Designing a nanobody against a bacterial YkgJ family protein

The target is a bacterial cysteine cluster protein of the YkgJ family, possibly a single domain of it. The site is a pair of helical stretches and their neighbouring loops, where leucines lie among polar and charged side chains.

Target sequence: MSKAKKTAALKRLADLYRRMDEAYAAAAEPLELTCAGCADSCCETVFRHHTYVEWAGLWAGLSALPAPRQAEIREAAENWLRRHQNPPLPGVRPRVPCPLSAESPEGLRCGLYEVRPMVCRLHGVPNVLLHPRTGKSAFPGCDRAQSLAKTCEPAPLDRTPLLTELARLEMEMVGRERMGKLPRVDLTIAEMILLGQPKI

Starting nanobody (VHH): QVQLVESGGGLVQPGGSLRLSCAASGFTFKYAYMNWYRQVPGQGLEWVTSINFAGGANYADSVKGRFTVSRDNPKSTVSLQMNSLKPEDTGVYYCMATDLINRRKEHWGQGTQVTVSS

Here is the predicted structure of the unmutated complex.
């Protein structure tokens, strides 16, 4: 893969992430939704991520951290993986923080906040994905957002144009021919960390 | 074509040992979680152990301290060393791979018989 293509795609990813943050803020404002003082941590949710461009972006951020911090994150990812590798049981899911999380007096915080993937950015607010032929897929927001929404009907964030652009950036970075030969990405943060840089 | 082929089963006396092996092909082994399950007569399918792609292993309480799982990524094999075998360990042992980069698809072997007889 061309270094120039990767650099250009990651720059555009950073811009897309900023627009996701703006869309999040617009959806969060009517709810007065903040994460301050929240006892729940979205970083204990098992999210899966589906693009090489987000994986590459995460590693650009991770690689820039001091070596001791990278080692701590790798160890946390190994622990996370061990805690989650048992077969799933109905109603049972381990509560293990994301390997990127860090403790603070106000709760868990993401240690790579600026490069976190789309799902991590948008989780808190109500959001939808609209398909022209089959209708919509909806998420009502995190528990706090759902509680705040009981007295109003918030306009959900429409993820459709954001996801479309993310897919376009992935294609631009990887190339159409190579995309057809690569496996589909379906990875947790811990897996992205331990697998290393995406091989594209 | 994906294949998982177990071997090393057999008849052993209580207190004995066996080493099971599972040879994998047709998928990217180093990106797979590898698992052993067993079907014990009268108890159904039971999870025995897992080893992740970074080498971390977990064990069911019933086998902890007696069984050791290992993997050899260059050879695309996973092995199960079974020590201090008990009649309760009798069953068909299955290798299973969770193919991480192929939508976490589960691939199953056909199993190998382990009989612990006193």
């Amino acid at each position: 893969m061309s270094k120039a293509k990767k650099t250009a795609a990651l720059k555009r990813l950073a811009d897309l992430y900023r627009r996701m943050d703006e869309a999040y803020a617009a959806a969060a404002e009517p709810l007065e939704l903040t994460c301050a003082g929240c006892a729940d941590s979205c970083c204990e949710t098992v999210f899966r991520h589906h693009t090489y461009v987000e994986w590459a972006g995460l590693w650009a951020g991770l690689s820039a951290l001091p070596a001791p911090r990278q080692a701590e994150i790798r160890e946390a990812a190994e622990n996370w993986l061990r805690r989650h590798q048992n077969p799933p049981l109905p109603g049972v899911r381990p509560r293990v923080p994301c390997p990127l999380s860090a403790e603070s007096p106000e709760g868990l915080r993401c240690g790579l906040y600026e490069v976190r993937p789309m799902v991590c950015r948008l989780h808190g607010v109500p959001n939808v994905l609209l398909h022209p032929r089959t209708g919509k897929s909806a998420f009502p927001g995190c528990d706090r957002a759902q509680s705040l929404a009981k007295t109003c009907e918030p306009a959900p964030l429409d993820r459709t144009p954001l996801l479309t652009e993310l897919a376009r950036l992935e294609m631009e970075m990887v190339g159409r021919e190579r995309m057809g030969k690569l496996p589909r990405v379906d990875l947790t943060i811990a897996e992205m960390i331990l697998l290393g840089q995406p091989k594209i | 074509q994906v294949q998982l082929v177990e071997s090393g089963g057999g008849l052993v006396q209580p207190g004995g040992s066996l080493r099971l092996s599972c040879a994998a092909s047709g998928f990217t082994f180093k990106y797979a979680y590898m698992n052993w399950y067993r079907q014990v007569p009268g108890q159904g399918l039971e999870w025995v152990t897992s080893i992740n792609f970074a080498g971390g292993a977990n064990y069911a309480d019933s086998v902890k301290g007696r069984f050791t799982v290992s993997r050899d990524n260059p050879k695309s094999t996973v092995s199960l060393q079974m020590n201090s075998l008990k009649p309760e360990d009798t069953g068909v042992y299955y290798c299973m791979a969770t193919d991480l980069i192929n939508r976490r698809k589960e691939h199953w072997g056909q199993g190998t018989q382990v009989t612990v007889s006193s």

All structures and outcomes here are a model's predictions, plausible but untested by experiment. Residues are numbered sequentially along each chain, not by an antibody scheme. Substitutions are always in the binder, and each candidate is made from and compared with the baseline, the best design so far.

1. What does A54→L in CDR2 do? Result: Predicted affinity rises sharply. The starting nanobody has no reliable placement on the target, whereas this candidate docks with L54 against target E78, L81 and L194. The longer nonpolar side chain probably reaches a patch between the helices that alanine cannot. This becomes the baseline.

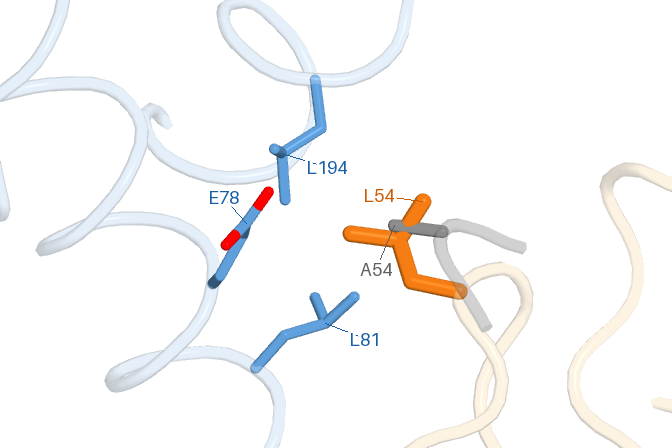
A54→L is shown with the old side chain in gray, the new one in orange, and target E78, L81 and L194 in blue. Throughout, dashed lines are the polar contacts of just the one model drawn; the description keeps to bonds found in a majority of the models.

2. How does T28→D/F53→W, in CDR1 and CDR2, fare? Result: It comes out far behind in the prediction. Binder T28 makes no lasting contact in the baseline, while F53 rests on target L81 and L194. The candidate has no dependable pose. Suspicion falls on the larger ring at the interface, though this pair cannot separate the substitutions.

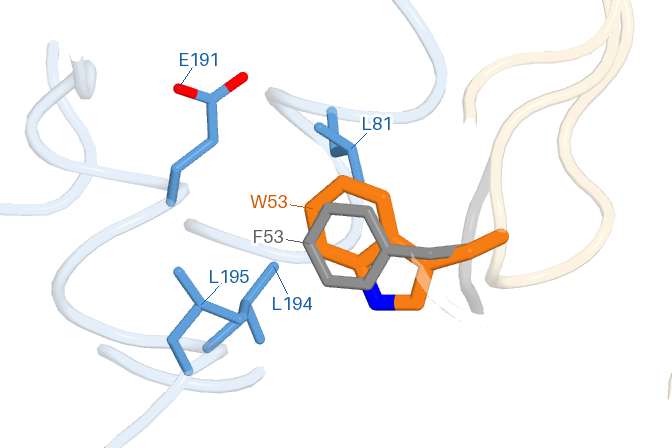
F53→W is shown with target L81, E191, L194 and L195.

3. What follows from L100→M/E106→D in CDR3? Result: This is a much poorer predicted binder. Baseline L100 lies against target L187, E191 and L195, and binder E106 grazes target P87. Both substitutions are chemically mild, yet the docking becomes uncertain, and the contacts do not show why.

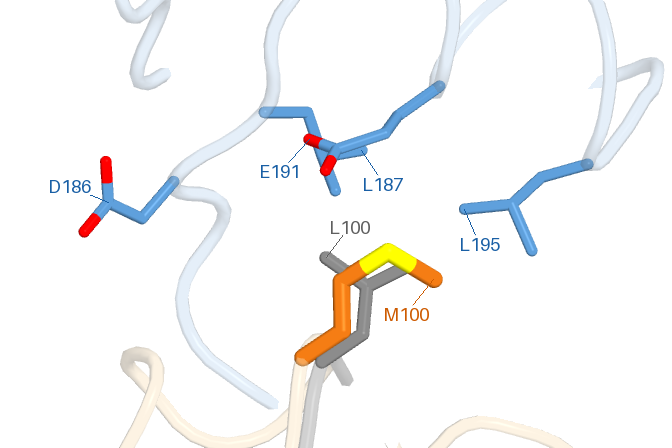
L100→M is shown with target D186, L187, E191 and L195.

4. What about L100→Y/R104→W in CDR3? Result: Predicted affinity falls steeply, and no clear pose remains. Baseline R104 forms a salt bridge with target E191 and hydrogen bonds to target N86 and the D186 backbone. Tryptophan cannot reproduce that network, and tyrosine may crowd the space binder L100 occupies. Either could be responsible.

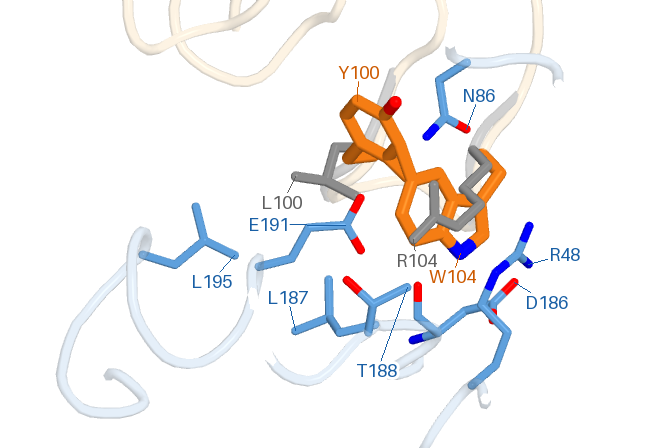
L100→Y/R104→W is overlaid on the baseline pose near target R48, N86, D186, L187, E191 and L195.

5. What does F53→W do alone? Result: The candidate lands far behind in the prediction. With phenylalanine's packing on target L81 and L194 disturbed, the model cannot place the binder securely, perhaps because the indole is too bulky. This substitution is enough to account for candidate 2.

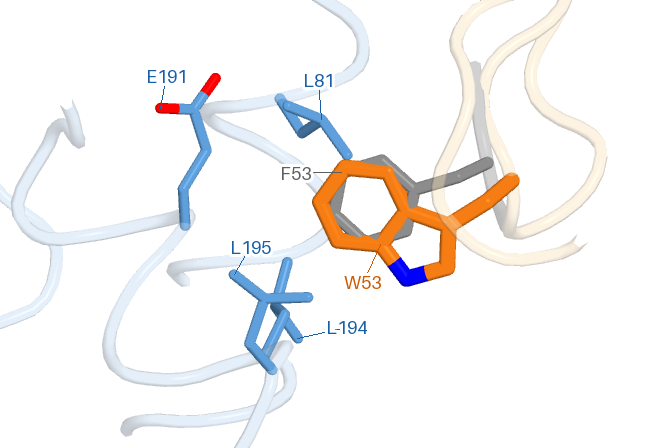
F53→W appears beside target L81, E191, L194 and L195.

6. How does I101→F in CDR3 compare? Result: Predicted affinity is essentially unchanged. Isoleucine only brushes target P183 and L195, while phenylalanine packs against them and target W55 and L187. Shifts elsewhere, including binder L54 leaving target E78, may offset the gain. The baseline keeps I101.

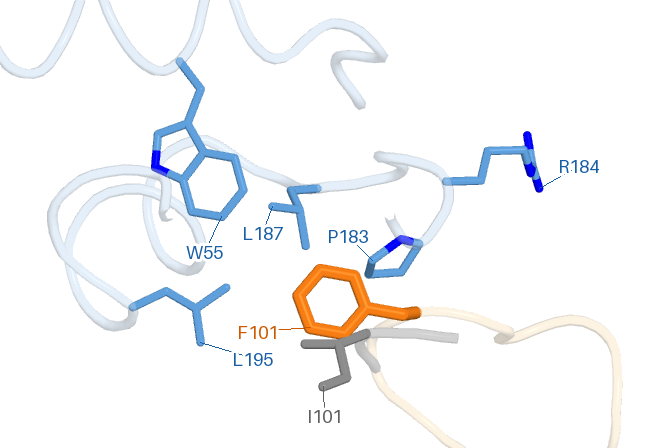
I101→F is shown with target W55, P183, R184, L187 and L195.

7. What is the effect of R104→E? Result: It makes a far poorer predicted binder, with no settled pose. The arginine sits near the like charge of target R48, so reversal might seem attractive, but it also pairs with target E191. Glutamate gives up that salt bridge and is probably repelled by target E191 and D186.

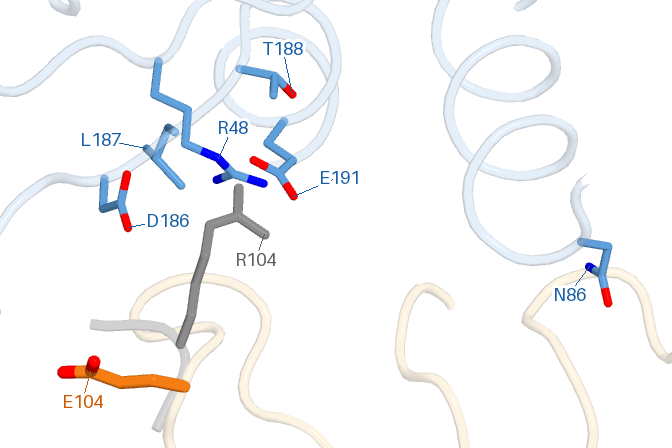
R104→E is shown with target R48, N86, D186 and E191.

8. Where does Y33→N/N52→Q, in CDR1 and CDR2, stand? Result: It is far behind in the prediction and docks unreliably. Baseline Y33 lies against target L81 and N86 and hydrogen bonds to target E191, while binder N52 also touches that leucine. Asparagine is probably too short to replace the tyrosine, although the longer glutamine may contribute too.

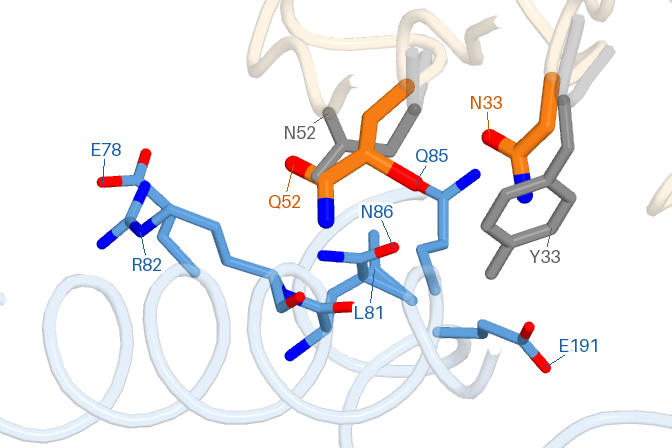
Y33→N/N52→Q is shown with target L81, R82, Q85, N86 and E191.

9. What happens with T98→K/E106→D in CDR3? Result: Predicted affinity falls a long way, leaving the placement uncertain. Binder T98 hydrogen bonds to the backbone of target N86, a close approach that may not suit a long, charged lysine. However, E106→D, beside target P87, also appears in candidate 3 and cannot be cleared.

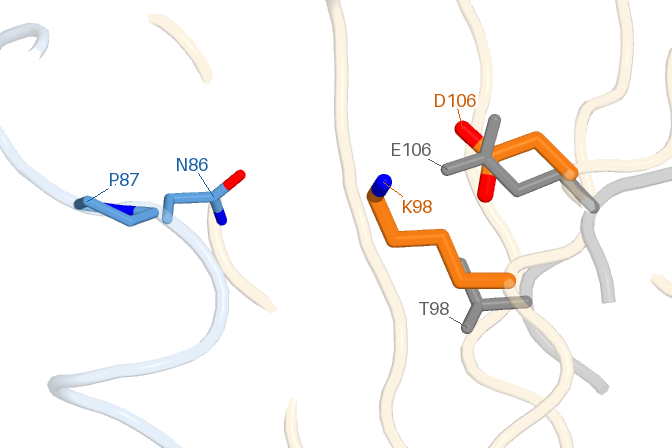
T98→K/E106→D is shown with target N86 and P87.

10. How does Y31→R/G56→A/L100→G, spanning all three CDRs, perform? Result: It comes out about level in the prediction. Binder Y31's packing on target L195 dwindles to a light touch, as does binder L100's on target L187, E191 and L195. The new A56 grazes target R82. Added contacts, such as binder W47 on target P87 and binder F53 on target L195, may compensate. The baseline stands.

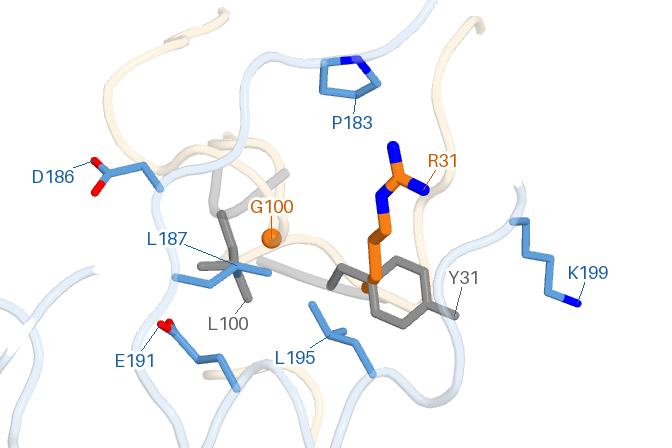
Y31→R/L100→G is shown with target P183, L187, E191 and L195.

11. What does T28→D/N58→S/I101→F bring? Result: This is a better predicted binder. In CDR2, N58 hydrogen bonds to the backbone of target R82; serine instead bonds to target Q85 and also reaches target L89. Binder Y33 and S50 now meet that glutamine too. Binder F101 rests on target P183 and L195, and binder D28 has no steady partner. A closer fit around target Q85 may explain the gain, but no single substitution can be credited. All three enter the baseline.

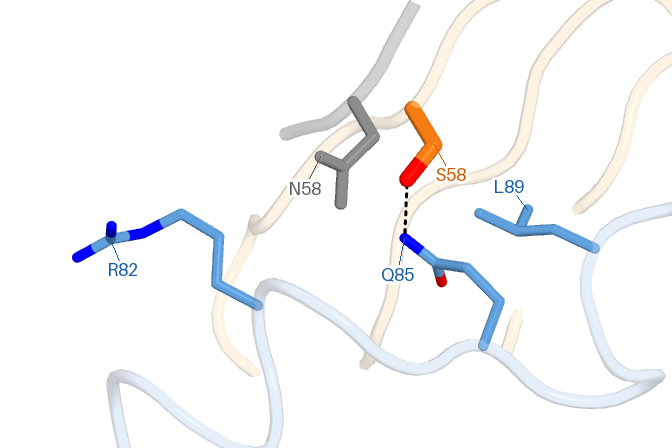
N58→S is shown with target R82, Q85 and L89.

12. What does F53→W do on this baseline? Result: Once more, predicted affinity falls sharply. Binder F53 now leans only on target L81, yet tryptophan still leaves no trustworthy pose, consistent with a size limit here.

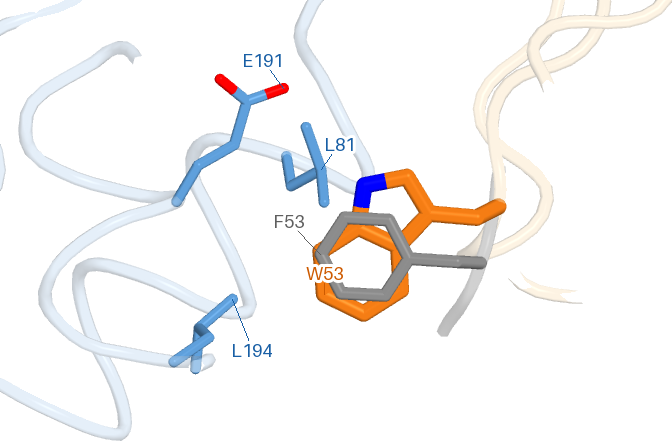
F53→W is shown with target L81, E191 and L194.

13. How does Y31→H/N52→K/L54→R turn out? Result: The prediction puts it far behind, without a clear docking arrangement. Baseline N52 hydrogen bonds with target L81 and Q85, baseline L54 covers target E78 and L81, and baseline Y31 meets target L195. New positive charges near target R82 and the loss of the binder's leucine are plausible causes, though neither is isolated.

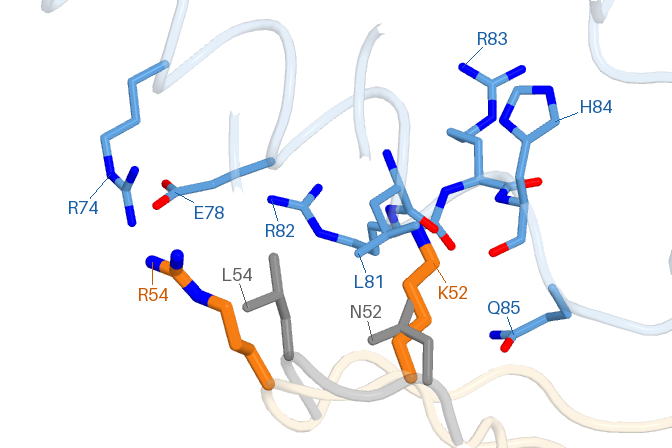
N52→K/L54→R is overlaid on the baseline pose near target E78, L81, R82 and Q85.

14. What comes of T98→G? Result: The candidate is a poorer predicted binder. Threonine hydrogen bonds to the backbone and side chain of target N86, whereas glycine holds no steady contact. Binder Y33 and S50 also lose target Q85, suggesting that the threonine helps seat the binder along this loop.

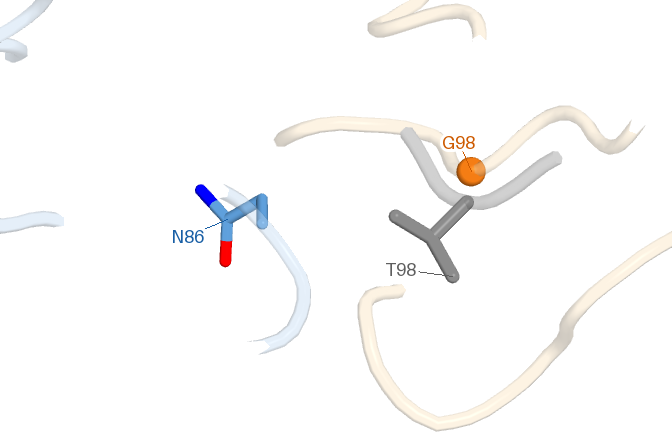
T98→G is shown with target N86.

15. What about F53→L/S58→N in CDR2? Result: It comes out ahead in the prediction. Where F53 rests on target L81, leucine just skims target L194. The restored N58 keeps serine's hydrogen bond to target Q85 and its contact with target L89. Binder N52 and L54 gain packing on target R82, so the smaller residue at 53 may let CDR2 settle closer, though the two effects are not separated. Both substitutions are carried forward.

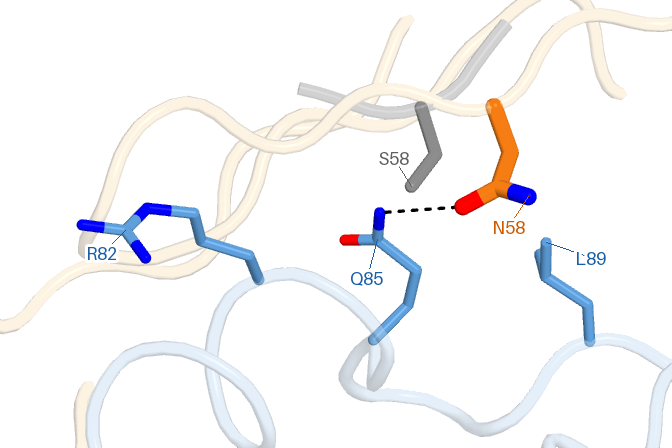
S58→N is shown with target R82, Q85 and L89.

16. How does F101→V/R104→K in CDR3 fare? Result: Predicted affinity falls heavily, and the pose becomes unreliable. Baseline F101 covers target P183 and L195, and binder R104 now forms its salt bridge with target D186. Valine has less reach, while lysine keeps the charge without arginine's hydrogen-bonding geometry. Either may matter.

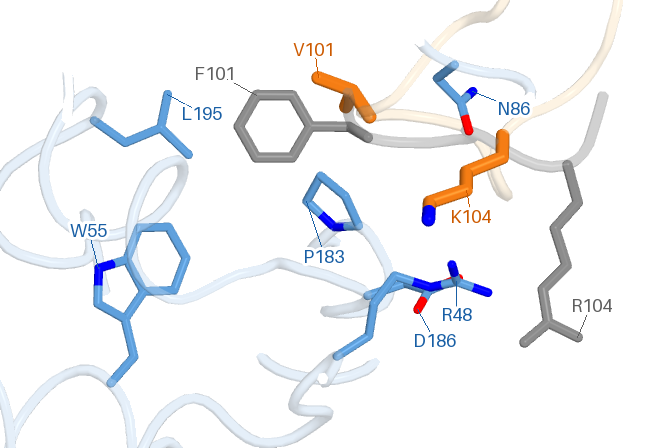
F101→V/R104→K is overlaid on the baseline pose near target R48, P183, D186 and L195.

The best design is candidate 15, a far better predicted binder than the start, from which it differs by T28→D/F53→L/A54→L/I101→F.

Final sequence: QVQLVESGGGLVQPGGSLRLSCAASGFDFKYAYMNWYRQVPGQGLEWVTSINLLGGANYADSVKGRFTVSRDNPKSTVSLQMNSLKPEDTGVYYCMATDLFNRRKEHWGQGTQVTVSS

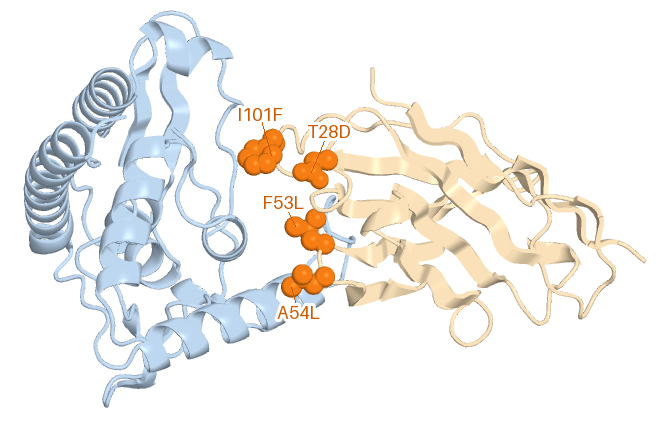
The final complex has the target in pale blue and the binder in pale orange, with side chains that differ from the start as orange spheres.

The predictions favor nonpolar side chains against this target's helices. The clearest case is leucine at binder position 54, on target E78, L81 and R82. Binder Y31, L100 and F101 gather around target L195, although candidates 6 and 10 suggest some latitude there.

Along the target's Q85 and N86, the favored design uses compact hydrogen-bonding residues: binder N52, T98, and asparagine or serine at 58, with direct support only for T98. The target's acidic groups take donors and positive charge, with binder Y33 and R103 meeting target E191 and binder R104 meeting target D186.

The predictions argue against tryptophan at binder position 53, glutamate at 104 and glycine at 98. Positive charges at 52 and 54, a short residue at 33, aspartate at 106 and other replacements for R104 also deserve caution, though the evidence comes only from combined substitutions.